# Nanobody design against a Klebsiella phage NinX family protein

Target, the NinX family protein: MVKVKTADLTGRALDWAAFCAAWPGATPTIEVYPTSKVNTGLGEIDVPGGVALSYEGSYRWKDYWRPTKNWEQAGRLIDRFDIDINPTYPGYFACAKMGMRASGDTRLIAVCRALVLAKLGDEVDIPDELID

Starting nanobody, numbered sequentially rather than by an antibody scheme: EVQLQASGGGLVQAGGSLRLSCAASGSLSGEVIMAWYRQSPGKERELVAKSFDDKTYYADSVKGRFTISNDAAKNTVDLQMNSLKPEDTAVYYCNALILEPDRGTVSYTDVWGQGTQVTVSS

This is the structural model for those sequences.
């Protein structure tokens, strides 16, 4: 676990923190995967390794969590937590709790940071696997 | 289940521009590699551009002229093609490679759209 300022959260770490903020007491599964070769319709290609976040979704199917890039997921957070989004120069800011606003280069980053700020505060402990 | 639909092809004069769009019929959540391929008559299908985790790759023949981009609001991946040449004439296909990591293994699903014809005249 590494302590990170909420305003500095990006990528998978921000996605993870947003999940924890949205569902207190729950965490997504951290799926670390290696660089691999994948057969496609056009032959074998290299796929770089990385990290995905997964959780048990509807009907016990595994789903993947990425609200910083998935508008459907972020939209559900906006609706559930009444998150306001306003443009600024540059970027955006969002507010999930009065008097507590967060900023981001995209609307989705701002939304996720605003939720994390409101629910978890201005610093979050992040699993080492999610630190770049 | 995800299905892909490519559109935006047509006839254009050399030096012109076209924008191809690839619409997905479902939510593309998780880890996805989006790509554009093309195939000229009598040749094998070749990679033109791909996008994964905000990183892009372009074939040498199109670098600086083509741009791949993701429109998350429309659930599309687009290919902006500028400074078109007759050798860019081909059927263009969009592709999604969907990665589903699960406890140390990865499942891959390879989805192809229907092609859209691009013709560049002299």
């Amino acid at each position: 676990m590494v302590k990170v300022k909420t305003a500095d959260l990006t990528g998978r770490a921000l996605d993870w923190a947003a999940f924890c903020a949205a569902w207190p007491g729950a965490t997504p599964t951290i799926e670390v995967y290696p660089t691999s070769k994948v057969n496609t319709g056009l032959g074998e290609i290299d796929v770089p390794g990385g990290v995905a976040l997964s959780y048990e979704g509807s009907y016990r199917w595994k789903d993947y969590w990425r609200p910083t890039k998935n508008w459907e997921q972020a939209g559900r957070l906006i609706d559930r937590f009444d998150i306001d989004i306003n443009p600024t120069y540059p970027g955006y800011f969002a507010c999930a709790k009065m008097g507590m606003r967060a900023s981001g280069d995209t609307r989705l980053i701002a939304v996720c940071r605003a939720l994390v700020l409101a629910k978890l505060g201005d610093e979050v402990d992040i699993p080492d696997e999610l630190i770049d | 289940e995800v299905q892909l639909q490519a559109s935006g092809g047509g006839l254009v004069q050399a030096g012109g521009s076209l924008r191809l769009s690839c619409a997905a019929s479902g939510s593309l959540s998780g880890e996805v590699i989006m790509a554009w391929y093309r195939q000229s008559p009598g040749k094998e299908r070749e990679l033109v551009a791909k996008s994964f985790d905000d990183k892009t790759y372009y074939a040498d023949s199109v670098k600086g002229r083509f741009t791949i981009s993701n429109d998350a609001a429309k659930n599309t991946v687009d290919l902006q093609m500028n400074s078109l040449k007759p050798e860019d004439t081909a059927v263009y296909y969009c592709n999604a490679l969907i990665l589903e990591p699960d406890r140390g293994t990865v499942s891959y699903t390879d989805v192809w759209g229907q092609g859209t014809q691009v013709t560049v005249s002299s």

All structures and binding effects here were computed, not measured, and may be mistaken.

## D102E

The binder's Asp102, in CDR3, formed a salt bridge with target Lys62 while lying near the like charge of target Glu31. The swap to glutamate was predicted to impair binding severely, and no reliable complex emerged. Keeping the charge was apparently not enough, and the extra methylene may have misplaced the carboxylate between those neighbors.

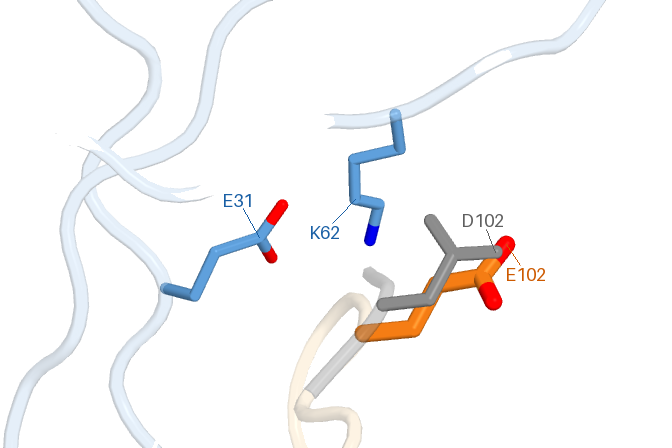
D102E beside target Glu31 and Lys62, with the old side chain gray, the new one orange and target residues blue. The close-ups each come from a single predicted structure, whose polar contacts are dashed; the text counts only contacts that most of the models share.

## F52V and L97I

The binder's Phe52, in CDR2, rested on target Pro48, and Leu97, in CDR3, grazed target Val38, Ile45 and Val47. With both swaps, predicted engagement was comparable to the starting design's, so neither was kept. Val52 still met Pro48, and Ile97 packed against Val38 and Ile45, suggesting that these nonpolar surfaces accept more than one hydrophobic shape.

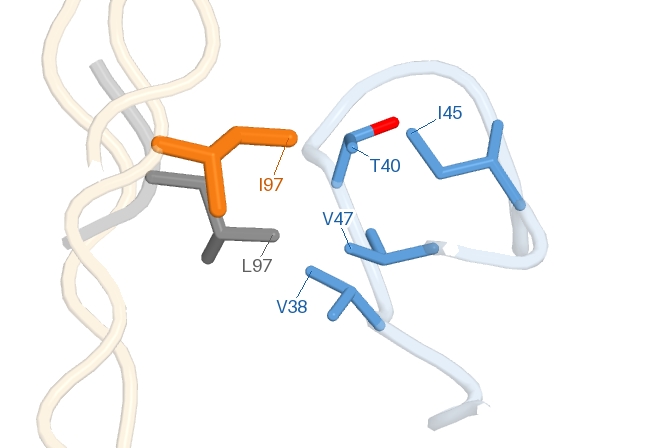
L97I with target Val38, Thr40, Ile45 and Val47.

## L97P

Carrying proline in place of the lightly engaged Leu97, the binder was predicted to bind far worse and had no dependable pose. Since isoleucine had been tolerated, proline probably disturbed the backbone at the base of CDR3.

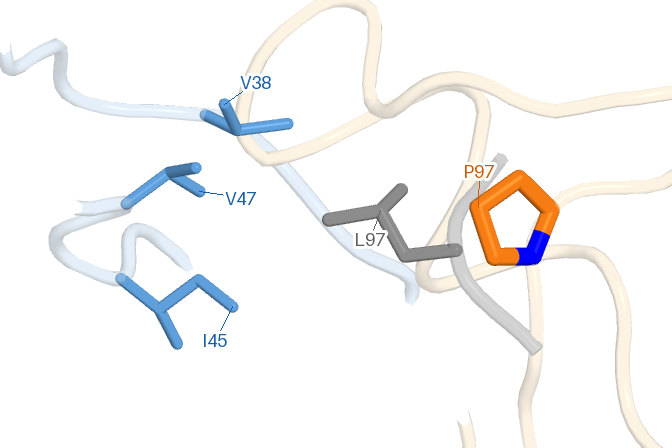
L97P laid onto the earlier design's pose, with target Val38, Ile45 and Val47.

## D102G

This swap replaced the binder's Asp102, paired with target Lys62 and close to target Glu31, with glycine. Predicted binding fell far below the starting design's, and the model settled on no clear pose. Glycine gave up the salt bridge with no side chain to make other contacts, and it may also have left CDR3 too flexible.

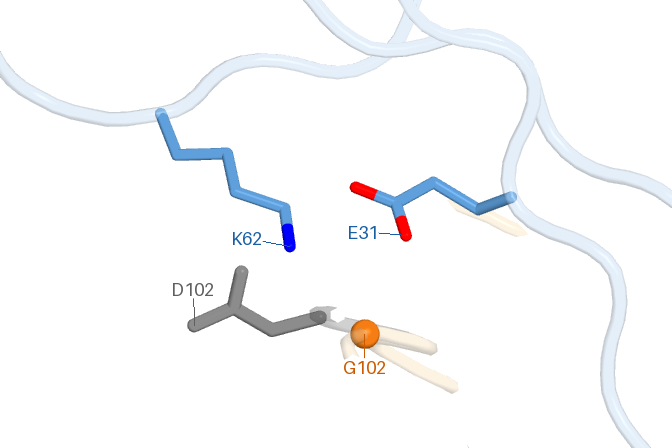
D102G beside target Glu31 and Lys62.

## G30N and Y108H

The binder's Gly30, in CDR1, only brushed target Tyr64. Its Tyr108, in CDR3, hydrogen-bonded to target Ser36 and packed on Val38 and Val47. Together the swaps improved the modelled grip, and this candidate became the best design so far.

Asn30 hydrogen-bonded to the target's Tyr64 backbone, Asn70 and Gln73, and lay against Arg66, while His108 kept only the Val38 contact. An amide can both donate and accept hydrogen bonds, which plausibly suited this polar patch, but neither swap was tested alone.

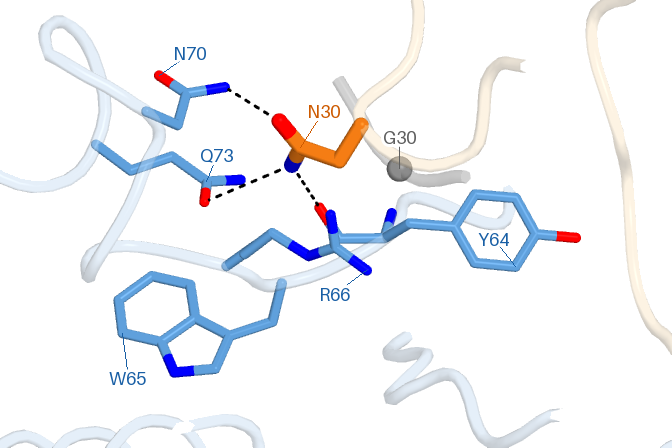
G30N with target Tyr64, Trp65, Arg66, Asn70 and Gln73.

## E31W

The binder's Glu31, in CDR1, formed salt bridges with target Arg12 and Arg66 and packed on Ala52 and Tyr64. The tryptophan candidate was predicted to bind much less tightly than the best design so far, with no credible pose. The large ring may have crowded this site.

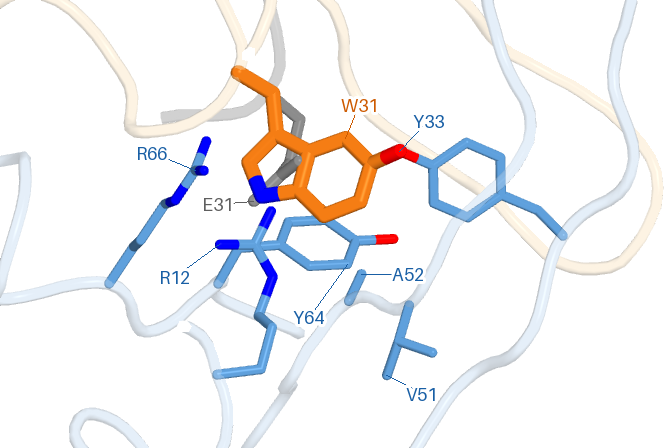
E31W among target Arg12, Tyr33, Ala52, Tyr64 and Arg66.

## N30D and P101M

The binder's Asn30 held its hydrogen bonds to target Tyr64, Asn70 and Gln73. Pro101, in CDR3, packed on target Tyr33, Ala52 and Tyr64 and made backbone hydrogen bonds to Lys62 and Tyr64. The pair was expected to weaken binding greatly, and the complex could not be placed with confidence. Aspartate lacks asparagine's side-chain donor and methionine lacks proline's rigidity, so either could have been responsible.

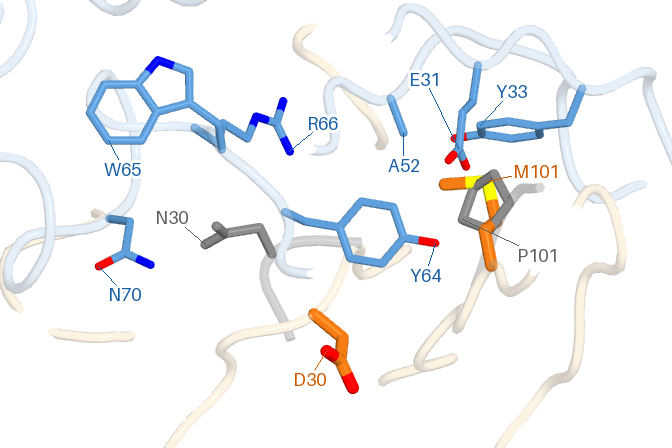
P101M and N30D with target Tyr33, Ala52, Tyr64, Arg66 and Asn70.

## S27P

The binder's Ser27, in CDR1, made only glancing contact with target Glu72. Proline left predicted binding about the same and was not adopted. It found no steady partner, so in this design the position seemed to contribute little.

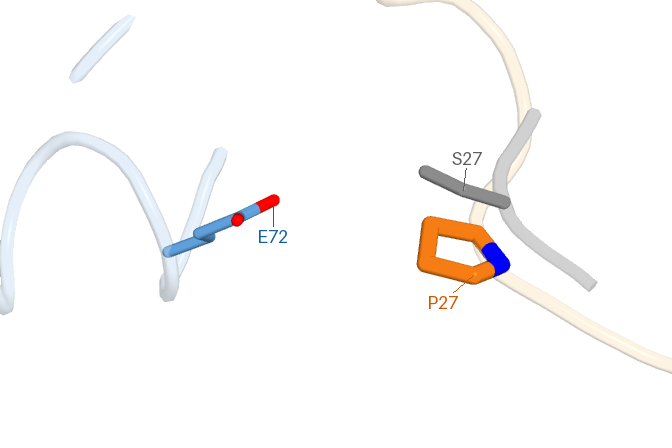
S27P near target Glu72.

## E31D and H108Y

The binder's Glu31 bridged target Arg12 and Arg66, and His108 lay on target Val38. The two swaps had little net effect on predicted engagement and were set aside. Asp31 kept both salt bridges and hydrogen-bonded to target Tyr33, while Tyr108 spread over Val38, Asn39 and Thr40. Binder Asp54 lost its salt bridge to target Lys69, which may have offset the gains.

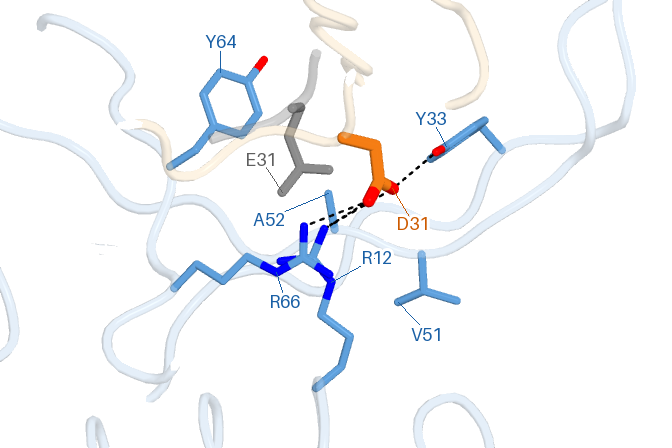
E31D among target Arg12, Tyr33, Ala52, Tyr64 and Arg66.

## D102W

With tryptophan replacing Asp102, the partner of target Lys62, the binder was essentially unchanged in predicted binding, and aspartate stayed. Trp102 packed on target Ser54, Tyr55, Glu56 and Lys62, and binder Glu100 took over the salt bridge. These contacts probably supplied compensation that the Glu102 and Gly102 candidates had lacked.

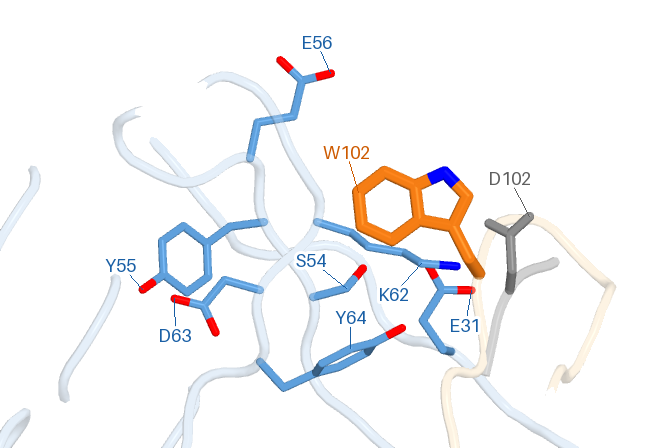
D102W with target Glu31, Ser54, Tyr55, Glu56 and Lys62.

## E31A

Trimming the binder's Glu31, which paired with target Arg12 and Arg66, to alanine sharply loosened the modelled grip. No trustworthy pose remained. Alanine presumably gave up the salt bridges and offered too little in return.

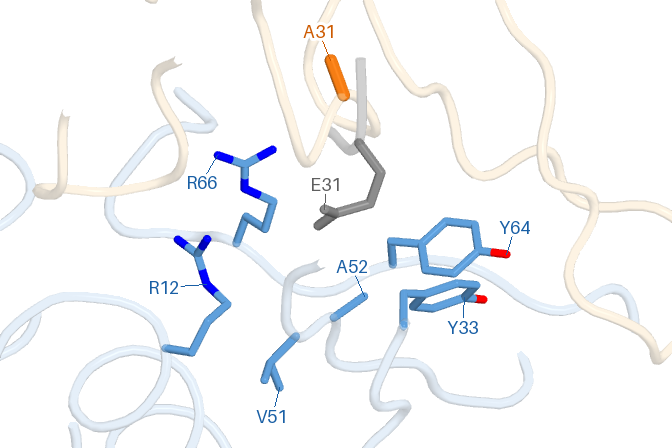
E31A among target Arg12, Tyr33, Ala52, Tyr64 and Arg66.

## N30G and D102V

These swaps replaced the binder's Asn30, bonded to target Tyr64, Asn70 and Gln73, and Asp102, paired with target Lys62. The candidate was predicted to bind far less tightly and had no reliable pose. Gly30 had been workable in the starting design, which casts suspicion on Val102, though the effects were not separated.

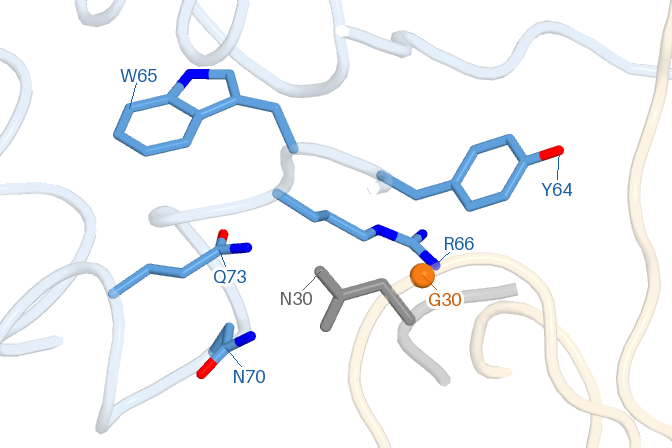
N30G with target Tyr64, Trp65, Arg66, Asn70 and Gln73.

## D53N and E100D

The binder's Asp53, in CDR2, formed a salt bridge with target Arg66, while Glu100, in CDR3, scarcely reached target Tyr64. These conservative swaps were expected to weaken binding greatly, and no convincing complex formed. Losing a negative charge beside the arginine is the likelier cause, but the shorter side chain at 100 cannot be excluded.

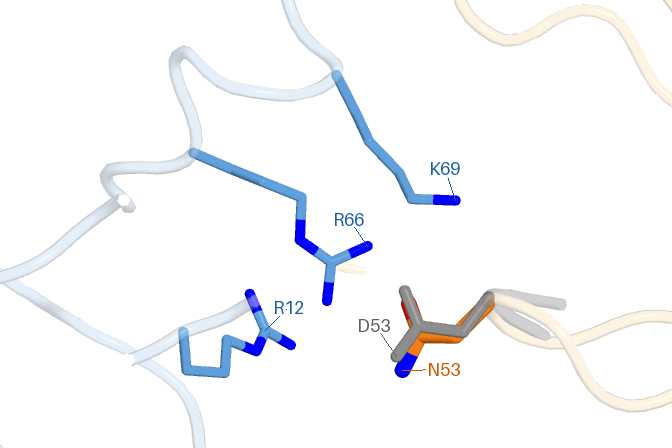
D53N laid onto the earlier design's pose, with target Arg12, Arg66 and Lys69.

## E31P

The binder's Glu31 still bridged target Arg12 and Arg66. Swapping in proline boosted predicted binding, making this the best design so far. Pro31 packed on target Tyr33 and Ala52, and binder Ser27 gained a hydrogen bond to target Asn70.

The salt bridges at this position were therefore replaceable. Proline may have fixed CDR1 in a favorable shape while supplying a compact nonpolar ring, a combination neither alanine nor tryptophan offered.

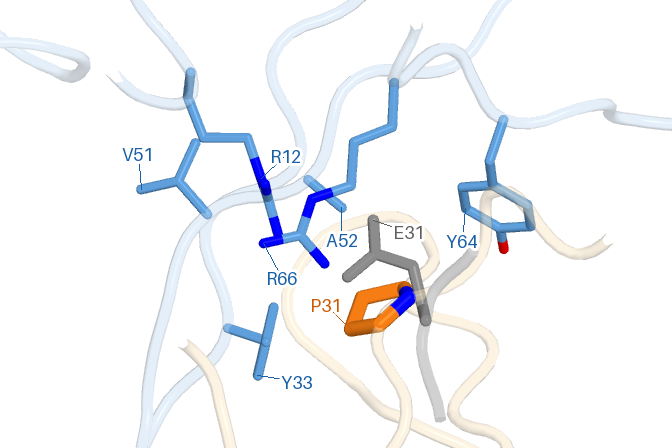
E31P among target Arg12, Tyr33, Ala52, Tyr64 and Arg66.

## S27P alongside Pro31

The binder's Ser27 now hydrogen-bonded to target Asn70 and Glu72. Here proline improved predicted engagement and was carried forward. Pro27 packed against both residues, and binder Ser29 gained contact with target Arg66. The same swap had been neutral earlier, suggesting that Pro31 had brought this part of CDR1 to where a rigid ring could help.

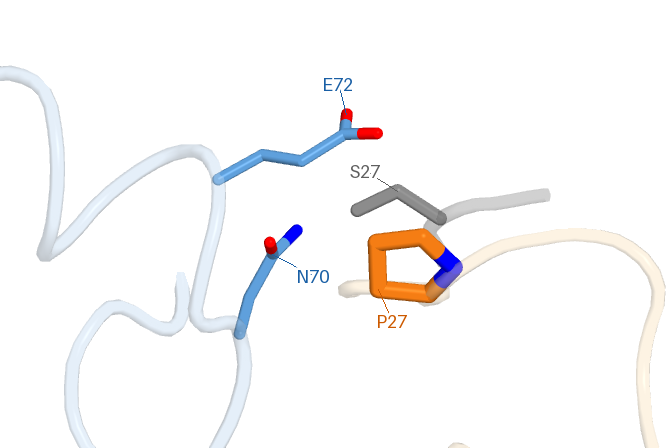
S27P with target Asn70 and Glu72.

## P101Y

The binder's Pro101 packed on target Tyr33 and Tyr64, with backbone hydrogen bonds to Lys62 and Tyr64. Carrying tyrosine, the binder was heavily impaired in predicted binding. The backbone bonds and Tyr33 contact survived, but packing on Tyr64 disappeared, and binder Ser29 lost contact with target Trp65 and Arg66. Proline's compact, rigid ring probably fitted best here, consistent with the poor result of the pair containing Met101.

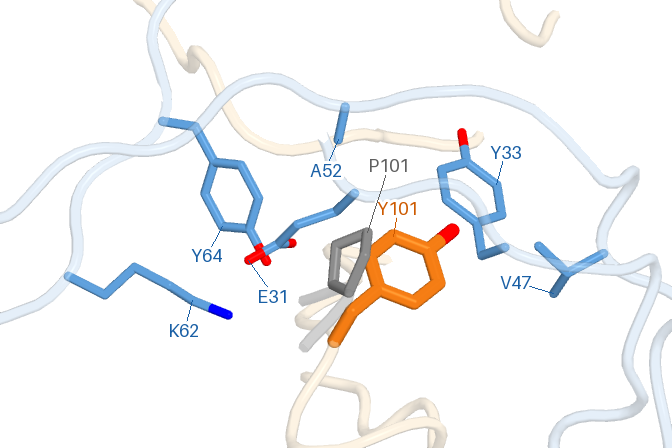
P101Y with target Glu31, Tyr33, Ala52, Lys62 and Tyr64.

## N30Q

By this stage the binder's Asn30 only packed on target Tyr64. The glutamine candidate was predicted to bind about as tightly as the best design so far and was not kept. Gln30 made the same contact, and with no hydrogen bonds to preserve, the extra length apparently mattered little.

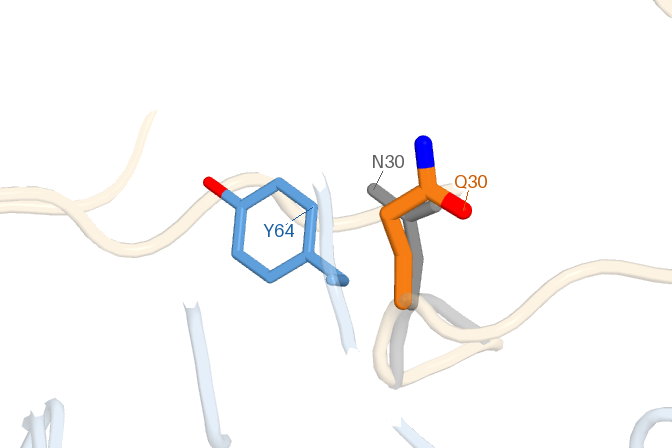
N30Q beside target Tyr64.

## The resulting design

The best design overall carried S27P, G30N, E31P and Y108H. It was predicted to bind far better than the start, with moderate confidence in its interface.

Its sequence: EVQLQASGGGLVQAGGSLRLSCAASGPLSNPVIMAWYRQSPGKERELVAKSFDDKTYYADSVKGRFTISNDAAKNTVDLQMNSLKPEDTAVYYCNALILEPDRGTVSHTDVWGQGTQVTVSS

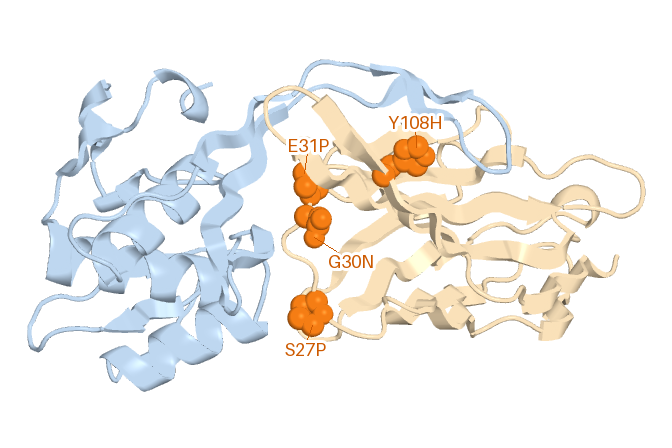
The whole final complex, with the target pale blue, the binder pale orange and side chains that differ from the start as orange spheres.

## What this target wants

The predictions favored compact, rigid binder residues around the target's Tyr33 and Tyr64: proline at 31 and 101, with backbone hydrogen bonds from 101 to target Lys62 and Tyr64. Pro27 helped once Pro31 was present. In the final model, binder Ser29 supplied the hydrogen bonds to target Asn70 and Gln73, and either amide served at 30.

The models also retained acidic partners for the target's basic residues: binder Asp53 for Arg12 and Arg66, Asp54 for Lys69, and Asp102 for Lys62. Tryptophan was the only tolerated alternative tried at 102. Nonpolar contact came from binder Ile33, Phe52, Leu97 and Leu99 on target Ile45, Val47 and Pro48, and from His108 on Val38. Framework Tyr37, Arg45 and Trp112 met target Leu42, though they were never varied.

The predictions argued against alanine or tryptophan at binder position 31, proline at 97, tyrosine at 101, and glutamate or glycine at 102. Asp30, Asn53, Asp100, Met101 and Val102 also deserve caution, although each fared poorly only as part of a pair.